Point mutations in a nanobody modelled against a muconolactone isomerase domain

The target was a muconolactone isomerase domain-containing protein from Actinomycetota, possibly a single domain of it: MLFFVRFDVTQPATVPNADLVETWKREAEAAIGAIEAGAVKHLWKVAGQRVVLAVVDLPTPEDLDRALGGLPIIREMGSGVRTEAVPIYEYTTFAEDLMGGVHGP

The starting binder was a nanobody (VHH): QVQLVESGGGLVQPGGSLRLSCAASRSIDSLLYMGWYRQAPGKERESVASHLSSGMTYYADSVKGRFTISRDNAKNTVYLQMNSLKPEDTAVYYCTTRRFSSRERSWGQGTQVTVSS

Folding the sequences together gives this model.
Amino acid sequence: MLFFVRFDVTQPATVPNADLVETWKREAEAAIGAIEAGAVKHLWKVAGQRVVLAVVDLPTPEDLDRALGGLPIIREMGSGVRTEAVPIYEYTTFAEDLMGGVHGP
Amino acid sequence: QVQLVESGGGLVQPGGSLRLSCAASRSIDSLLYMGWYRQAPGKERESVASHLSSGMTYYADSVKGRFTISRDNAKNTVYLQMNSLKPEDTAVYYCTTRRFSSRERSWGQGTQVTVSS
């Protein structure tokens, strides 16, 4: 099951910039591992913003919550991280279902 | 950096089973993940199954429900139980990992799995 995920990182007033950077280094290592393991299909840093965009492949929404909760940046700076996630699927699957007479939303 | 020793490949009939093993020269706790890739002749190497340091597992769609990855932390070893094998599972299977704070992935030498009647 694919999810599109947006992470918005805000530096909390109580967190020095150096601590944010160290946390984000640990986050980057975890992300590289997840890409290489195949769980993260796409990962982009939005230029000029503290925003990261991902496409992740996980079996269930519960698995997404468990994965997010284990991320260094969420664990260490969760109050400064806003997460938005939506389930997605291949547009070509949707299109084939339309052509086959299956009515979706 | 990390030495990986693979075993358990071989020739099996369609519908058969094999269990692959991969032992790491370092503690699993120092690794971001341990996983299996495969490469069939004339194809690109592809991810098959992985065990992440968080304890989560990943499977490629083509193997879901047939393959199970597990680990034994005391032995620094991951296992790939391959059931209901099909001819399209024929490939060289590679164990792979990355250490925390490493620039490089580590790869095993590969083990041949052949599924044919």

The site centred on a target helix carrying E29, I32, G33, A34, E36 and A37. It continued through the loop residues G38 and A39 to K41, D57 and L58 in strands, and to D63, R66 and A67 in another helix. All structures and binding outcomes described here were computed, and none came from an assay. Residues are numbered sequentially along each chain, without an antibody numbering scheme. Each trial was compared with the parent sequence, meaning the best design up to that point.

The first trial introduced L32->Y in the binder's CDR1, where leucine lay against target E29 and G33. The predicted effect on binding was strongly negative. The variant could not be placed reliably on the target, perhaps because a phenol ring was too bulky for a position so close to the helix.

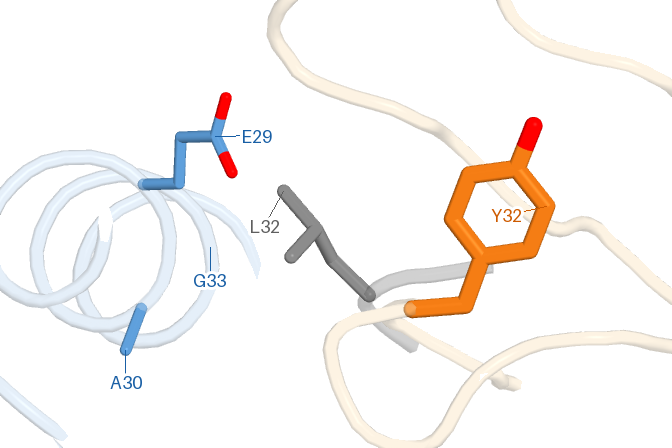
L32->Y beside target E29, A30 and G33, with the old side chain in gray, the new one in orange and target residues in blue. The close-ups each come from a single predicted structure, whose polar contacts are dashed; the text counts only contacts that most of the models share.

In CDR2, S50->N replaced a serine that touched target A37 and hydrogen-bonded to its backbone. The mutation left the modelled hold on the target far looser, and no dependable arrangement of the complex emerged. Asparagine can also form hydrogen bonds, but its larger amide probably did not fit where the short hydroxyl had.

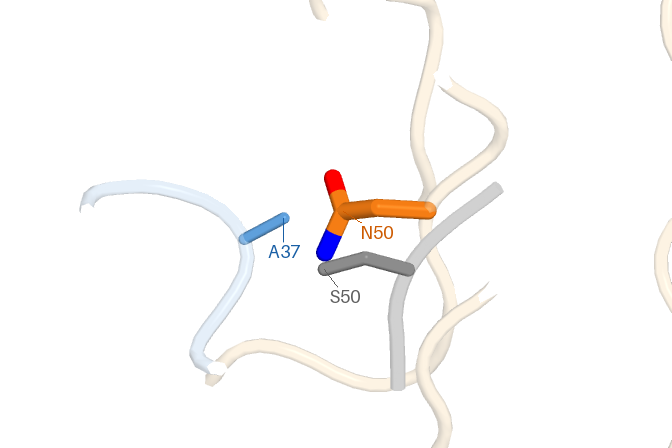
S50->N beside target A37.

The serine changed by S101->G, in CDR3, hydrogen-bonded to target E29 through both its backbone and its side chain. The predicted affinity exceeded that of the parent sequence, and the mutation was carried forward. Glycine retained the backbone bond, so the hydroxyl appeared dispensable. Its greater conformational freedom may have helped the loop settle against E29.

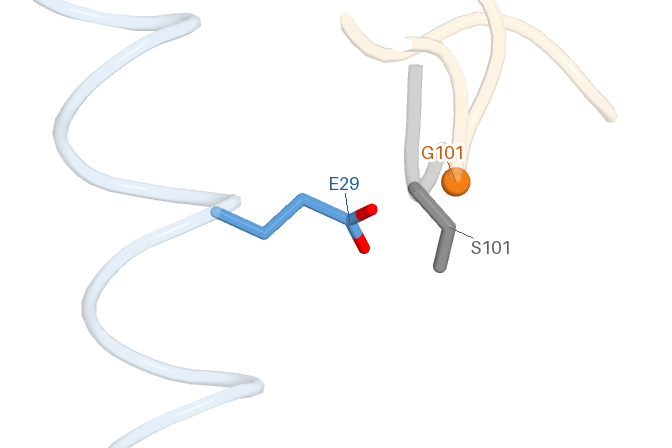
S101->G beside target E29.

The next trial, L32->V, shortened the CDR1 leucine that rested on target E29 and G33. In the model, this was a downgrade to binding. Valine touched target A30 instead, and the changes spread: binder S54 and Y58 gained contacts with G70 and A37, while Y33 lost contact with A37, S50 lost its hydrogen bond to A37, and Y58 no longer lay against K41. In this background, the shorter side chain seemed to let the binder shift.

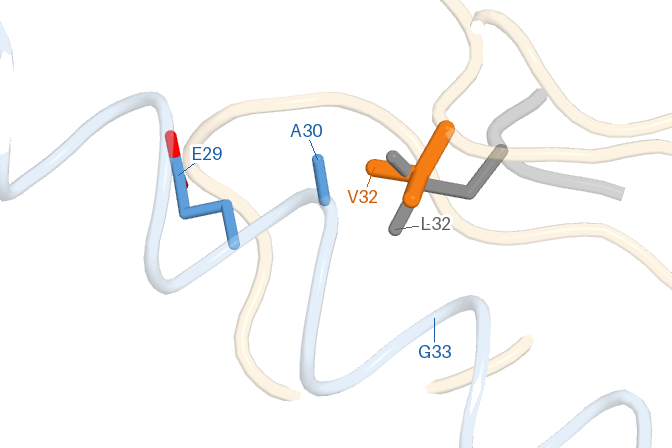
L32->V beside target E29, A30 and G33.

R98->M removed the charge from a CDR3 arginine that touched target I32 and formed a salt bridge with E36. The calculations indicated that it strongly disfavored complex formation, and they gave no trustworthy binding geometry. Methionine is long and flexible like arginine but cannot pair with a carboxylate, which suggested that the positive charge mattered.

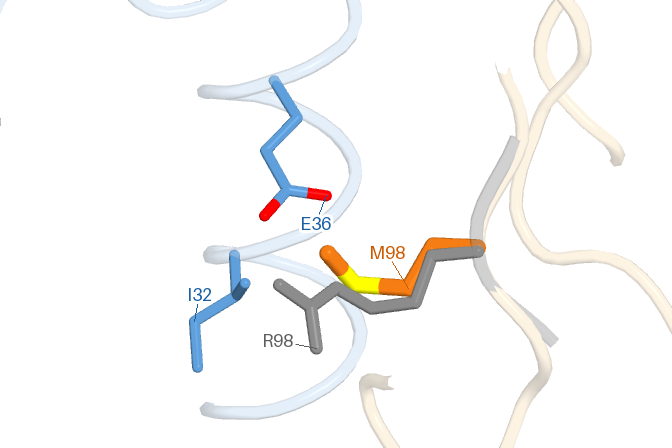
R98->M beside target I32 and E36, with the variant superimposed on the earlier design's pose.

Also in CDR3, F100->R exchanged a phenylalanine lying against target E29 for a basic residue. With this mutation applied, predicted binding went up, and the variant became the parent sequence. The arginine only grazed E29, so the contacts did not explain the gain. A longer-range attraction to the acidic helix face was one possibility.

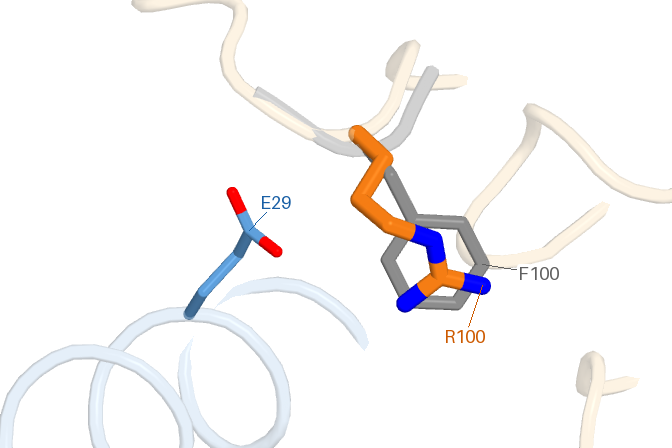
F100->R beside target E29.

L31->F enlarged a CDR1 residue that had no persistent contact with the target. Its computed effect on binding was roughly neutral, and it was not retained. Phenylalanine likewise stayed clear of the target, which probably accounted for the tolerance. Elsewhere, binder R100 came to rest on E29 and M56 lost contact with D63.

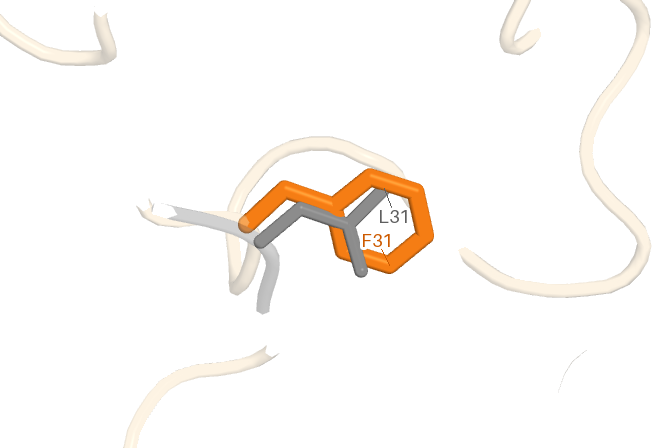
L31->F, with no target residue near enough to be drawn.

L32->V was then tried on the parent sequence that now included R100, with leucine still touching target E29 and G33. It left the predicted hold about as it was and was not adopted. Valine kept the E29 contact but lost G33. Binder R100 gained packing and a salt bridge with E29, while R105 lost its salt bridge with E36. These changes may have offset one another, and the contrast with the earlier valine trial suggested that a mutation's cost depended on its background.

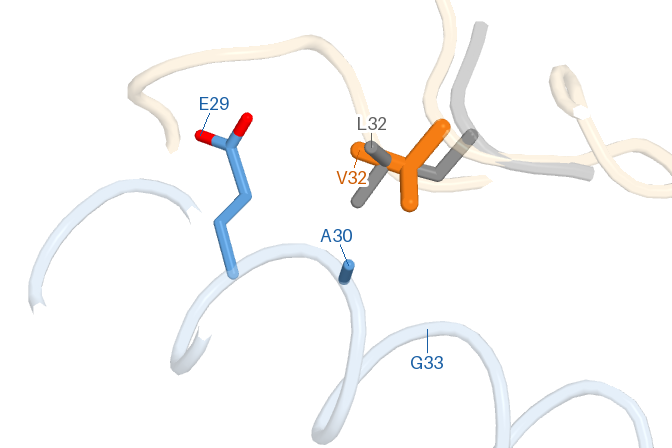
L32->V beside target E29, A30 and G33.

R98->D reversed the charge of the CDR3 arginine that touched target I32 and paired with E36. The computed affinity trailed that of the parent sequence by a wide margin. Aspartate put a negative charge near E36, replacing attraction with likely repulsion. Since neutral methionine had also fared very poorly, losing the salt bridge was the simplest explanation common to both.

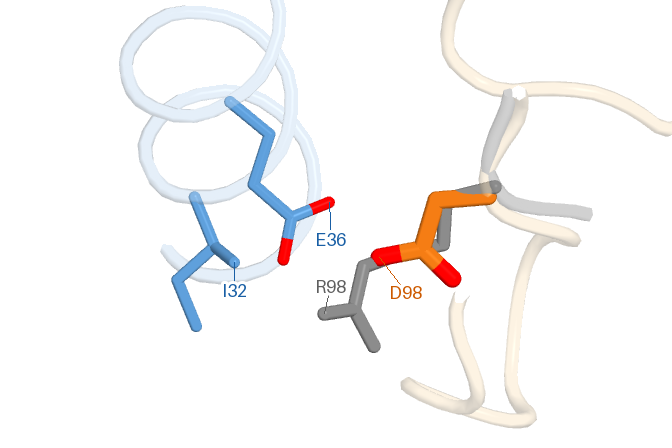
R98->D beside target I32 and E36.

G101->R placed a long, basic side chain on the CDR3 residue whose backbone bonded to target E29. The prediction amounted to a downgrade in binding. The backbone bond survived, but arginine added no salt bridge despite the nearby glutamate. With glycine ahead of both serine and arginine, this position seemed to reward flexibility or small size.

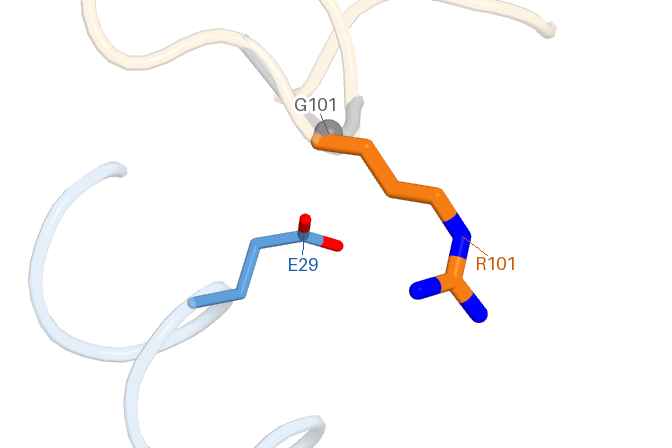
G101->R beside target E29.

In CDR2, M56->V replaced a methionine that touched target D63 in the parent sequence. The calculations indicated that the mutation favored complex formation, and it was carried forward. Although smaller, valine nestled against L58, D63, R66 and A67, and binder L52 gained contact with A39. A compact, branched hydrophobic group probably fitted this patch better than a long, mobile one, meeting the leucine, the alanine and the aliphatic parts of the charged residues.

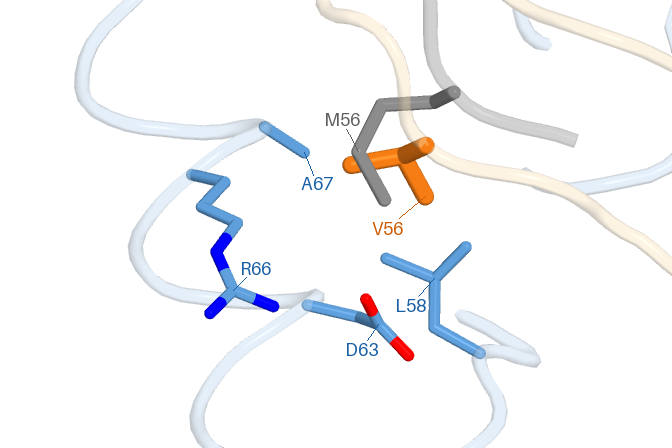
M56->V beside target L58, D63, R66 and A67.

Y33->F removed the hydroxyl from a CDR1 tyrosine that covered target G33, E36 and A37 and hydrogen-bonded to E36. Predicted binding stayed essentially flat, and tyrosine was kept. Phenylalanine preserved the packing without the hydrogen bond, implying that the hydroxyl contributed little.

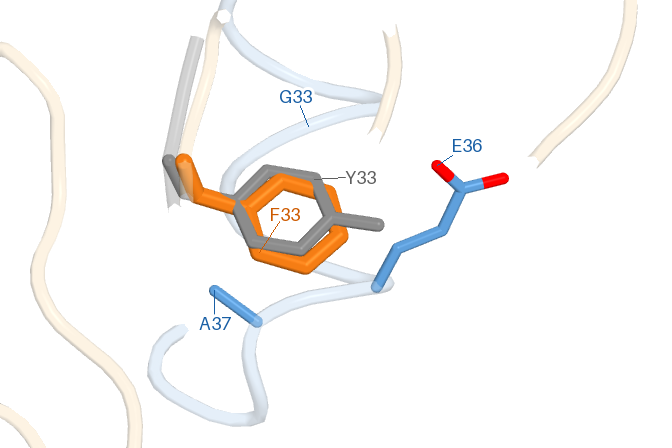
Y33->F beside target G33, E36 and A37.

Y33->N substituted a small amide for the same tyrosine over target G33, E36 and A37. The modelled effect on binding was strongly negative. Asparagine reached only G33, binder L32 lost G33, and S50 lost both its packing and its hydrogen bond at A37. Binder S47 took up those interactions with A37, and S53 touched A30. Read alongside the phenylalanine result, this pointed to the ring as the important feature, probably because it lay well on the flat surface that glycine and alanine leave on a helix.

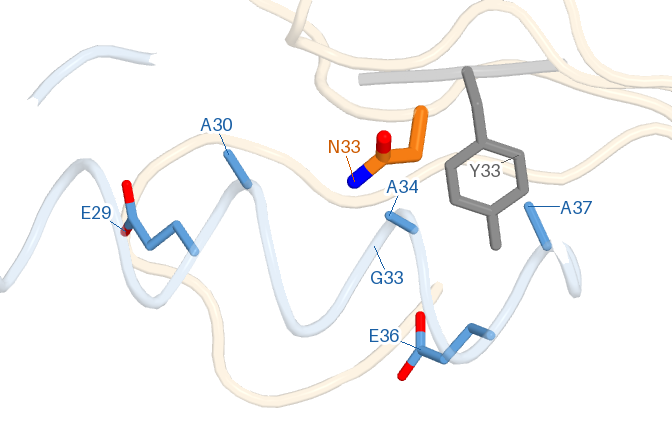
Y33->N beside target E29, A30, G33, A34, E36 and A37.

S54->E added a negative charge in CDR2, where serine only brushed target R66 and A67. The expected hold on the target remained much as it was, and the parent sequence stood. Glutamate made glancing contact with R66 and G70 but no salt bridge, while binder V56 lost D63. The position was probably too peripheral for the charge to help.

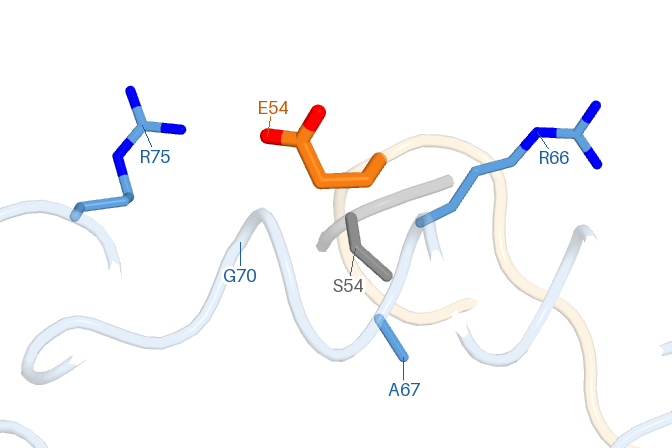
S54->E beside target R66, A67, G70 and R75.

V56->Q made a longer, polar residue of the CDR2 valine seated against target L58, D63, R66 and A67. Its predicted affinity fell below that of the parent sequence. Glutamine touched only A67. Like methionine, it reached little of the patch, supporting the inference that a short, branched shape suited this site.

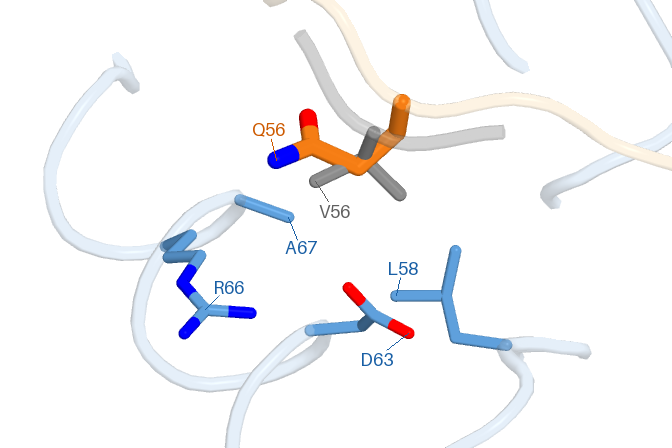
V56->Q beside target L58, D63, R66 and A67.

L52->F enlarged the CDR2 leucine that contacted target A34, A37 and A39. The model scored this as a downgrade to binding. Phenylalanine met the same alanines, but binder L32 lost G33 and V56 lost D63, while S47 gained a hydrogen bond to the A37 backbone. The ring may have displaced neighbouring parts of the binder without finding new surface of its own.

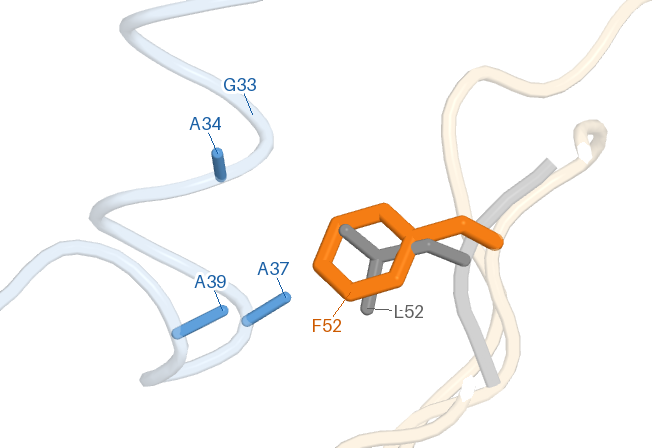
L52->F beside target G33, A34, A37 and A39.

The best design overall combined S101->G, F100->R and M56->V. It was predicted to bind far better than the starting nanobody, and its interface was modelled with confidence.

Its sequence was: QVQLVESGGGLVQPGGSLRLSCAASRSIDSLLYMGWYRQAPGKERESVASHLSSGVTYYADSVKGRFTISRDNAKNTVYLQMNSLKPEDTAVYYCTTRRRGSRERSWGQGTQVTVSS

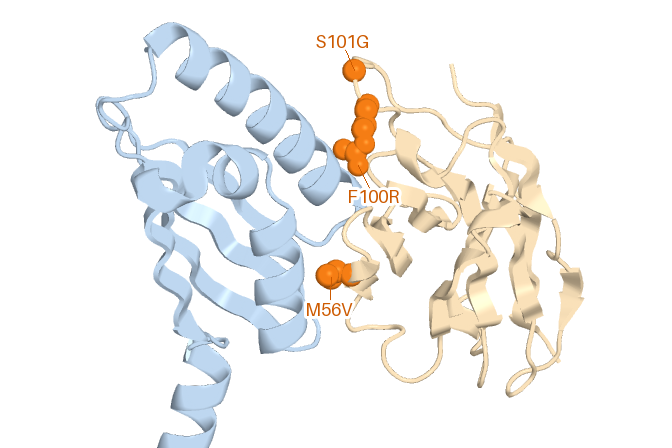
The whole final complex, with the target in pale blue, the binder in pale orange and side chains differing from the start as orange spheres.

Taken together, the predictions favored a binder that met target E36 with positive charge and fitted closely over the small residues around it. The interface relied on arginine at binder position 98, an aromatic ring at 33, and serine at 50 bonding to the A37 backbone. Leucine suited positions 32 and 52, and compact valine at 56 best fitted the patch around target L58 and A67. Near target E29, the predictions preferred glycine at 101 and, for less clear reasons, arginine at 100. Binder Y37 and R105 also engaged E36, Y58 bonded to K41, and K64 paired with D57, although none of these was tested by mutation.

The changes to avoid, by the same predictions, were a neutral or acidic replacement at 98, loss of the ring at 33, added bulk at 32, 50, 52 or 101, and a long, flexible side chain at 56. The substitutions at 31 and 54, both away from the core of the interface, made little computed difference.